Student: The target is BaeR, a response regulator from Enterobacteriaceae, possibly just one domain of it. Its sequence: MTISVSPTARVRVVARVKTILRRCKPQRDLQALDAESPLIVDEGRFQASWRDKLLDLTPAEFRLLKTLSQEPGKVFSREQLLNHLYDDYRVVTDRTIDSHIKNLRRKLESLDAEQSFIRAVYGVGYRWEADACRLA

The starting minibinder: SRRERRLIARIILRQFDDILFGLFFALDNVNDLLRRASGGDRRRLERIKRQIQRALDRVDRDRNRFRRAVQ

This is the structural model for those sequences.
């Protein structure tokens, strides 16, 4: 069942929402809600950038970055990360997840040494600790 | 036997991987401490960080060499 709202009702709702937002937001506070992610992931080009600086990633590193950064805070086990590489992307590699994480961490740190990107959660796996990616 | 060699290699490769994971955990803890450190404590922590980073590179290199040797 599809619910449809008349054009006039949509205009009134939008106008009221805009009025409420204008009253509730100093313009600075709206920036926190609309802030552009500094991490851009472009799957079509197999490219990613942090603060407009391009990351030179292997296919495995790119897919790990995408998987982790789409769900900040979620702890992925090493098996879960491997399954994402194998099942979703069919990545063939002679390195383990931990070796790929090592190389990915190094490349991210080279762009921003003060940002914590990937956290090792002992006995469990890895999680993303920076802003969520924005898919281009 | 080939099957036995593959099993032994898998066990050894897993031990390398567990060491890498533990070193990442240690590195994360050192970085957390560095955010609060100053003076001599900071200099000591930076030395420890460099030691962990060198260990990471060595373990990863030795693991990759081992993997190639048993393929």
């Amino acid at each position: 069942m599809t619910i449809s709202v008349s054009p006039t009702a949509r205009v009134r709702v939008v106008a009221r929402v805009k009025t409420i937002l204008r009253r509730c937001k100093p313009q600075r506070d709206l920036q926190a809600l609309d802030a552009e992610s500094p991490l851009i992931v472009d799957e079509g080009r197999f490219q990613a950038s942090w603060r407009d600086k391009l990351l030179d990633l292997t296919p495995a590193e790119f897919r790990l970055l995408k998987t982790l950064s789409q769900e900040p805070g979620k702890v992925f086990s090493r098996e879960q990360l491997l399954n994402h590489l194998y099942d979703d992307y069919r990545v063939v590699t002679d390195r383990t997840i931990d070796s790929h994480i090592k190389n990915l961490r190094r490349k991210l740190e080279s762009l921003d040494a003060e940002q914590s990107f990937i956290r090792a959660v002992y006995g469990v796996g890895y999680r993303w600790e920076a802003d969520a990616c924005r898919l281009a | 036997s080939r099957r036995e060699r593959r099993l032994i290699a898998r066990i050894i490769l897993r031990q390398f991987d567990d060491i890498l994971f533990g070193l990442f955990f240690a590195l994360d803890n050192v970085n957390d401490l560095l955010r609060r450190a100053s003076g001599g404590d900071r200099r000591r922590l930076e030395r420890i960080k460099r030691q962990i980073q060198r260990a990471l590179d060595r373990v990863d290199r030795d693991r990759n060499r081992f993997r190639r040797a048993v393929q």

Where does it sit?

Tutor: Its two helices lie across a site made of target helices, strands and loops, including Arg78 and stretches from Asp94 to Tyr126. The structures and outcomes here are model-based predictions, untested by experiment.

Student: I'm tempted to drop the binder mutations Leu56Ile and Asp57Ser from the panel. Would that mean missing a better binder?

Tutor: No, drop them; predicted binding declines. On helix 2, Leu56 grazes target Lys102, while Asp57 forms salt bridges with Lys102 and Arg106. The mutant has no reliable pose. Losing the negative charge is a plausible cause, but both mutations arrive together.

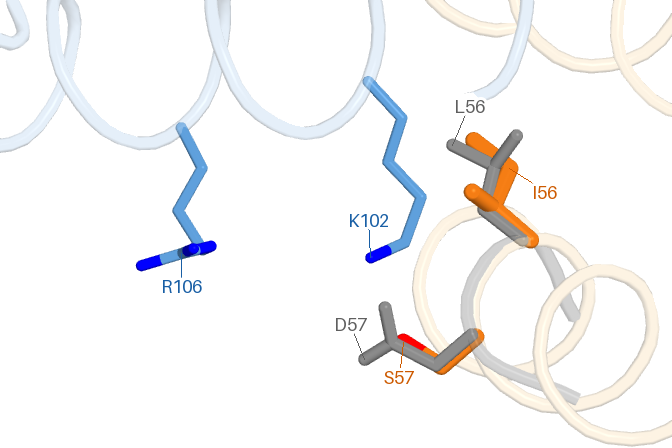
Asp57Ser and Leu56Ile near target Lys102 and Arg106, with old side chains gray, new ones orange and target residues blue. Each close-up shows one of several predicted models, with close polar atoms joined by dashes; a bond that most other predictions lack is treated as absent in the text.

Student: Quick sanity check on Phe25Tyr with Asn64Gln: gain, loss, or wash?

Tutor: A predicted gain, and both carry forward. On helix 1, Tyr25 rests against target Tyr122, as phenylalanine does. On helix 2, Asn64 only brushes target Arg95 and Ser99, whereas the longer Gln64 packs against Arg95. That reach may help, though either mutation could be responsible.

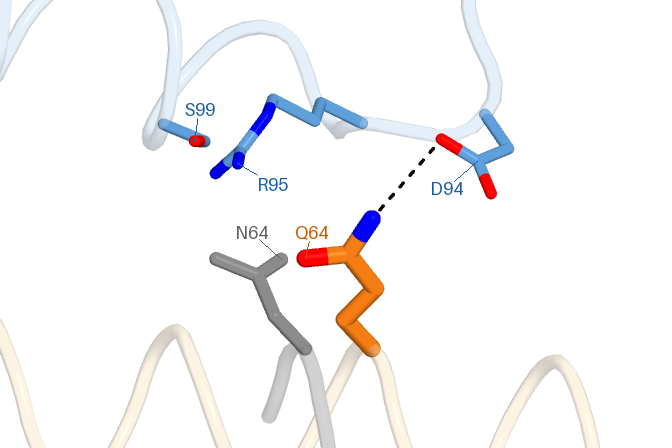
Asn64Gln beside target Asp94, Arg95 and Ser99.

Student: Does the binder bind the target better with Phe21Arg?

Tutor: No, it is predicted to bind far worse than the best design so far. Phe21, on helix 1, nestles among target Arg78, Ala120, Val121, Tyr122, Gly125 and Tyr126. With arginine, no convincing pose emerges. Presumably this largely nonpolar patch suits a ring and tolerates a positive charge poorly, especially beside Arg78.

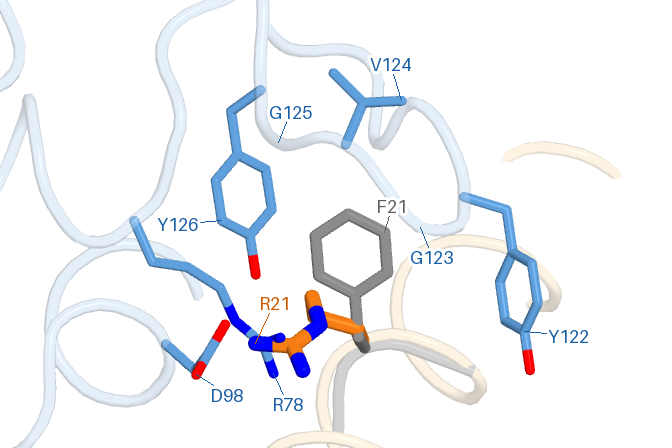
Phe21Arg laid onto the earlier design's pose, near target Arg78, Tyr122 and Tyr126.

Student: Would skipping the combination of Asp17Phe, Tyr25Arg, Arg35Asn and Lys49Gln cost me a better binder?

Tutor: No, skip it; predicted binding falls sharply. Beforehand, Asp17 has a backbone hydrogen bond with target Arg78, and Tyr25 leans on target Tyr122. Arg35 hydrogen-bonds to the target's Glu114 backbone and touches Ser116, while Lys49 pairs with target Glu109. The mutant cannot be placed with confidence, and no single mutation can be blamed.

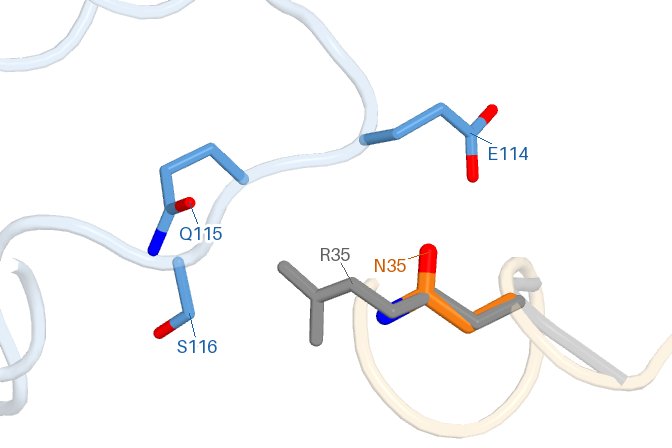
Arg35Asn laid onto the earlier design's pose, near target Glu114, Gln115 and Ser116.

Student: And Phe24Leu: gain, loss, or wash?

Tutor: A large predicted gain, making this the best design so far. Phe24, on helix 1, contacts target Asp98, Ile101, Lys102, Arg105 and Tyr126; leucine keeps all but Ile101. Binder Tyr25 now reaches target Ala120, and binder Leu56 and Asp60 pack against Lys102, although Asp60's packing on Ser99 and binder Arg68's salt bridge to Asp94 go. The smaller side chain may let both helices settle more snugly.

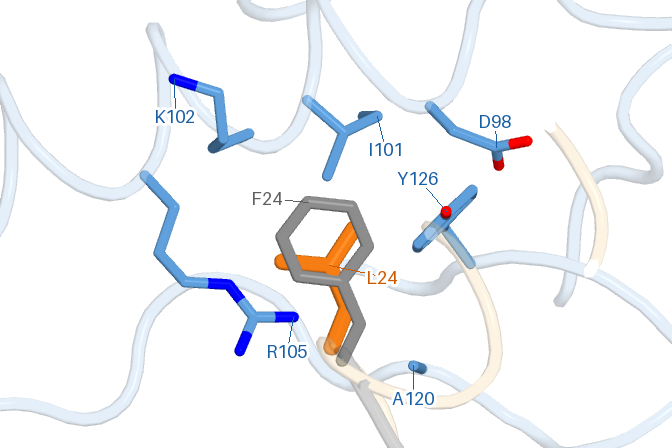
Phe24Leu with the old binder laid onto the new pose, among target Asp98, Ile101, Lys102, Arg105 and Tyr126.

Student: Is binding better with Leu24Glu, Tyr25Trp, Leu33Tyr and Asp60Phe together?

Tutor: No, far worse in the prediction. Glu24 gains a salt bridge to target Arg105 but loses leucine's contacts with Asp98 and Tyr126. Phe60 merely rests on target Ser99, giving up aspartate's hydrogen bond there and its salt bridges to Arg95 and Lys102. Trp25 keeps tyrosine's partners, and position 33 makes no lasting contact either way. Positions 24 and 60 are the likeliest culprits.

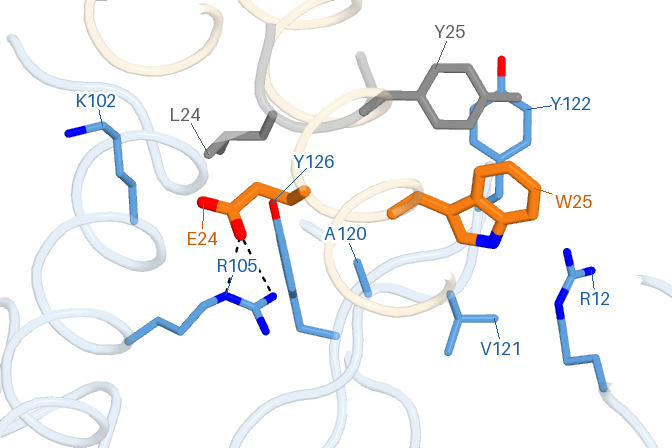
Leu24Glu and Tyr25Trp near target Lys102, Arg105, Ala120, Tyr122 and Tyr126.

Student: If I leave out Asp18Pro with Leu27Tyr, do I miss a better binder?

Tutor: No, predicted binding is about the same, so neither is kept. Pro18 loses the salt bridge to target Arg78, but neighboring binder Asp17 picks one up. Leu27 hardly reaches target Arg105, whereas Tyr27 packs against and hydrogen-bonds to Glu109. Gains and losses may cancel.

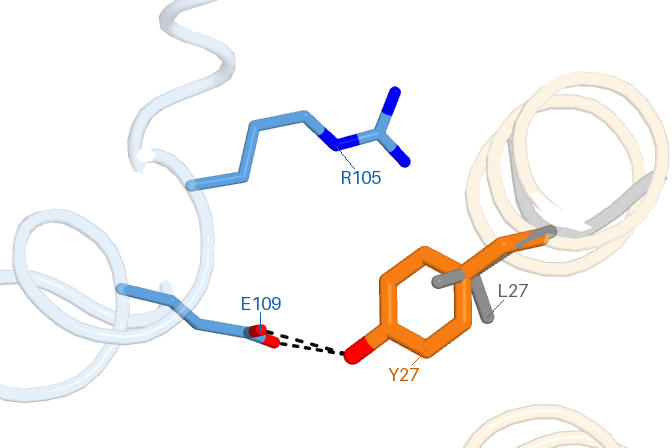
Leu27Tyr beside target Arg105 and Glu109.

Student: Quick check on Asp57Gln: gain, loss, or wash?

Tutor: A large predicted loss. Asp57 bridges target Lys102 and Arg106, while neutral glutamine holds no lasting contact. This mutation comes alone, so it suggests the negative charge matters here, consistent with the earlier design containing serine.

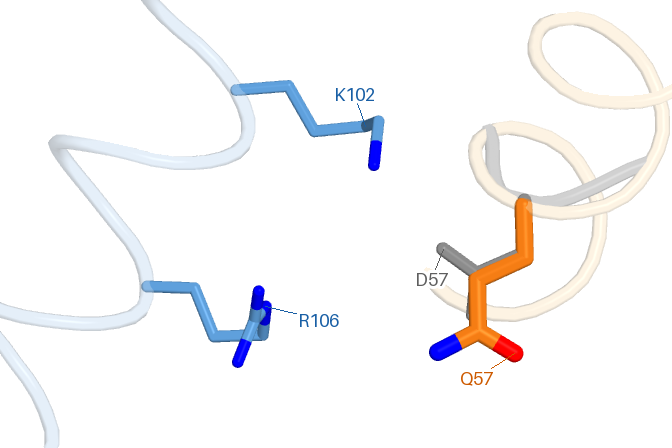
Asp57Gln facing target Lys102 and Arg106.

Student: Does the binder do better with Asp28Met, Asp32Tyr, Leu56Asn and Arg67Asn?

Tutor: No, it is predicted to bind far worse, with no dependable pose. Beforehand, Asp28 pairs with target Arg105, touches Arg119 and hydrogen-bonds to the Ala120 backbone, while Asp32 pairs with Arg119. Leu56 rests on target Lys102, and Arg67 skims Asp94. Removing acids that face arginines probably hurts, though the mutations cannot be separated.

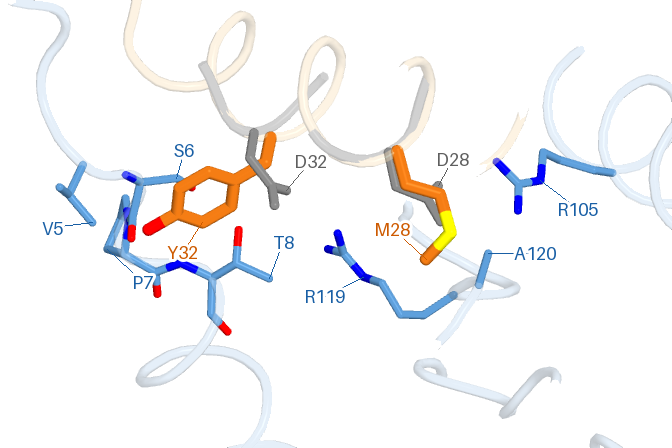
Asp32Tyr and Asp28Met laid onto the earlier design's pose, near target Arg105, Arg119 and Ala120.

Student: I'm tempted to drop Asp32Ser. Would I be missing something better?

Tutor: No, drop it; predicted binding declines steeply. Asp32, on helix 1, forms a salt bridge with Arg119 on a target strand. Serine is short and uncharged, and this mutation alone leaves the pose uncertain, so that charge pair appears to be an anchor.

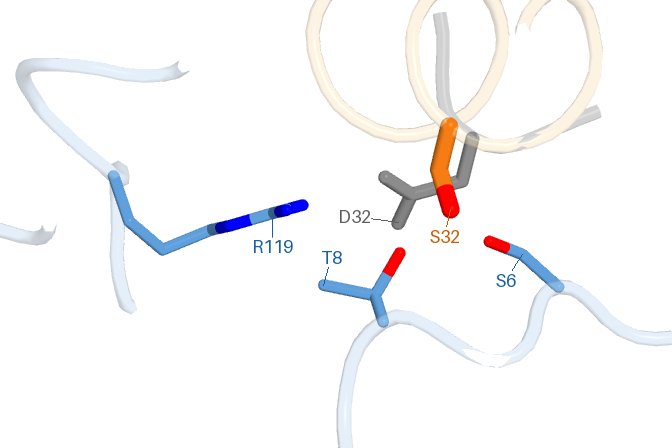
Asp32Ser laid onto the earlier design's pose, near target Ser6, Thr8 and Arg119.

Student: What about Gln53Asn: gain, loss, or wash?

Tutor: A predicted gain, and it joins the best design so far. On helix 2, Gln53 scarcely meets target Arg106, while Asn53 hydrogen-bonds with it, including through backbone. Binder Asp60 loses its packing on Lys102, but the shorter amide seems better placed for Arg106.

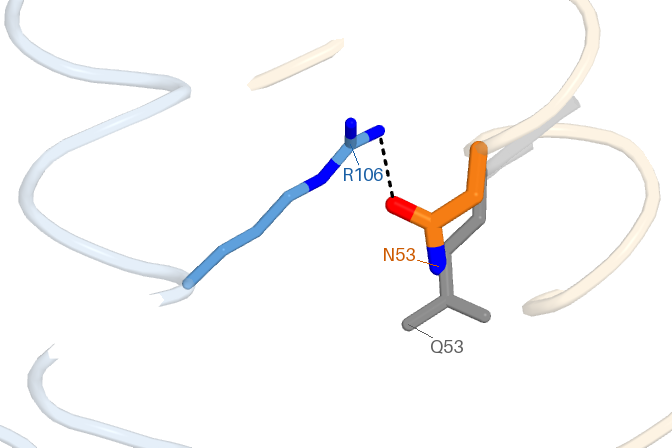
Gln53Asn beside target Arg106.

Student: Does binding improve with Ile8Thr, Leu27Glu, Asn29Gln and Arg67His?

Tutor: Yes, it is predicted to improve, and all are kept. Glu27 turns leucine's glancing contact with target Arg105 into a salt bridge, despite the nearby negative Glu109. His67 trades arginine's salt bridge with target Asp94 for packing and a hydrogen bond to its backbone. Gln29 newly brushes target Arg119, and position 8 stays out of steady contact. The new charge pair is an appealing explanation, but nothing isolates it.

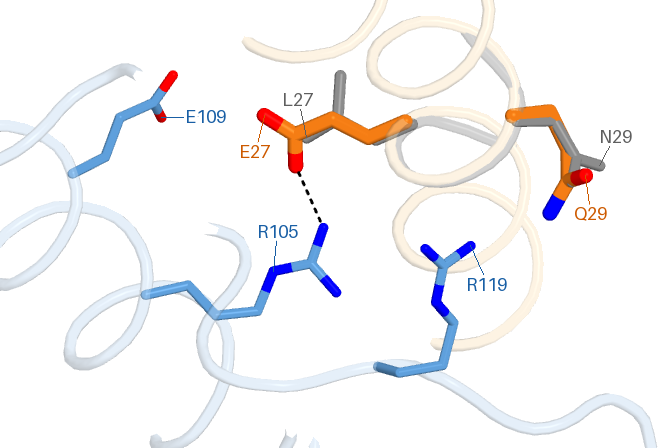
Leu27Glu and Asn29Gln near target Arg105, Glu109 and Arg119.

Student: Would dropping Leu24Tyr with Tyr25Leu mean missing a better binder?

Tutor: No, drop them; predicted binding is far worse. Tyr24 loses leucine's contact with target Asp98, yet reaches Ile101 and Ala120 and hydrogen-bonds to Arg105 and the Ile118 backbone. Leu25 still touches target Ala120 and Tyr122. The contacts don't explain the decline; a ring at 24 may be too bulky, or the ring at 25 may be missed.

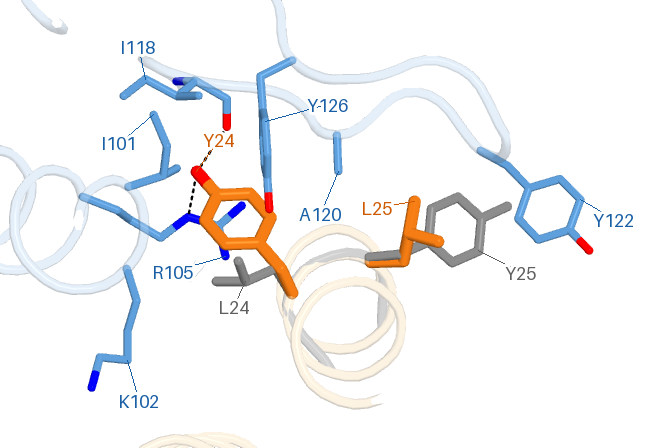
Leu24Tyr and Tyr25Leu near target Ile101, Arg105, Ile118, Ala120 and Tyr122.

Student: Sanity check on Leu24Phe: gain, loss, or wash?

Tutor: A large predicted loss. Phenylalanine regains target Ile101 but loses the backbone hydrogen bond with Arg105. Binder Tyr25, Asn53 and Leu56 also lose their packing on target Ala120, Arg106 and Lys102, respectively. This mirrors Phe24Leu and suggests that a ring here props the neighboring residues away from the target.

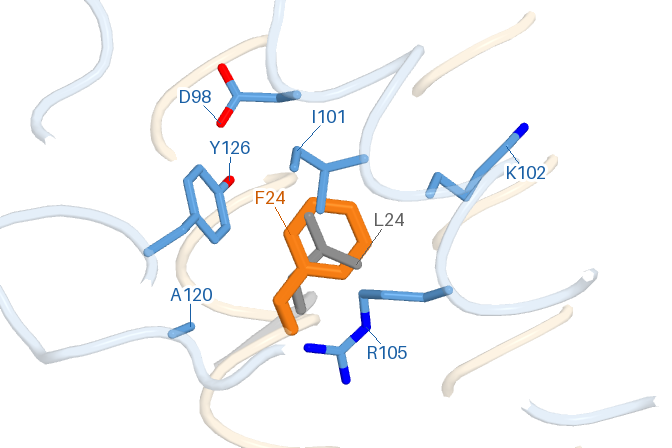
Leu24Phe among target Asp98, Ile101, Lys102, Arg105 and Tyr126.

Student: Does the binder bind better with Asp17Pro?

Tutor: No, it is predicted to bind worse. Proline keeps the backbone hydrogen bond with target Arg78 and the packing on Thr96, but loses aspartate's hydrogen bond to Thr96. That loss, or proline's strain on helix 1, may outweigh removing a negative charge near target Asp98.

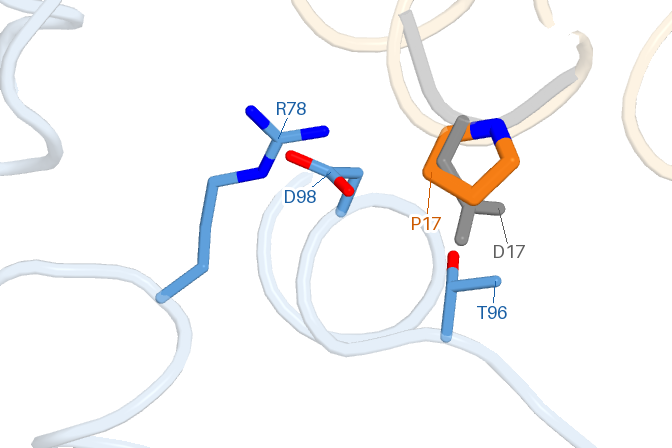
Asp17Pro near target Arg78, Thr96 and Asp98.

Student: Suppose I drop the combination of Tyr25Asp, Asp28Pro, Leu56Ile and Asp60Ser. Do I miss a better binder?

Tutor: No, predicted binding is far worse, and no credible pose remains. The mutations remove Tyr25's ring from target Ala120 and Tyr122, and the charges Asp28 and Asp60 offer to target Arg105 and Lys102. They also reshape Leu56's side chain against Lys102 and put proline inside helix 1. Any of these could contribute.

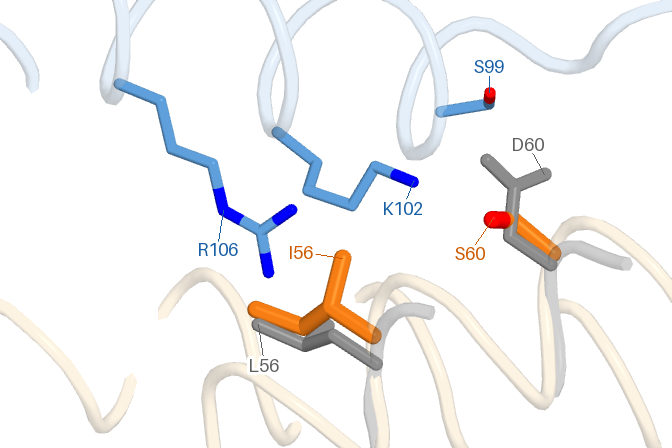
Asp60Ser and Leu56Ile laid onto the earlier design's pose, near target Ser99, Lys102 and Arg106.

Student: Which design is best overall?

Tutor: The one carrying Ile8Thr, Phe24Leu, Phe25Tyr, Leu27Glu, Asn29Gln, Gln53Asn, Asn64Gln and Arg67His. It is predicted to bind far better than the start, with a confidently modelled interface.

Its sequence: SRRERRLTARIILRQFDDILFGLLYAEDQVNDLLRRASGGDRRRLERIKRQINRALDRVDRDRQRFHRAVQ

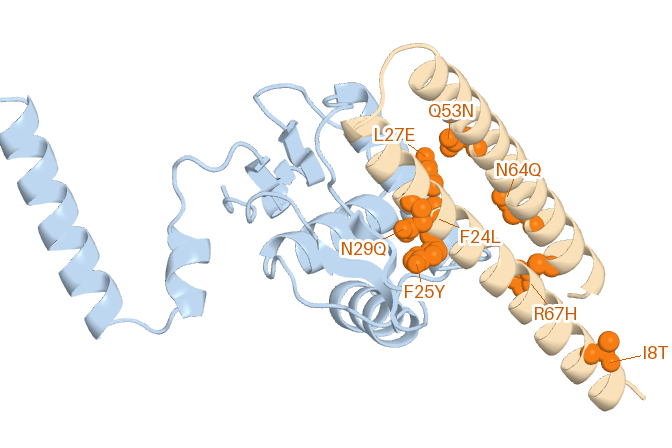
The final complex, with the target pale blue, the binder pale orange and side chains that differ from the start as orange spheres.

Student: So what does this target want from a binder?

Tutor: The predictions favor a nonpolar center surrounded by acids. On the binder, Phe21 covers the target patch around Val121, Tyr122 and Tyr126, with the smaller Leu24 beside it. Asp32 facing target Arg119, Asp57 facing Lys102 and Arg106, and Asn53 hydrogen-bonding to Arg106 are each supported by a single mutation, and aspartate beats proline at 17. Binder Tyr25 against target Tyr122, Glu27 and Asp28 against Arg105, and Asp60 against Lys102 also look useful, but change only alongside other mutations.

The predictions argue against arginine at binder position 21, aromatic bulk at 24, and neutralizing the acids at 32 or 57. They favor a side chain that lets its neighbors reach the target over one that simply touches more of it.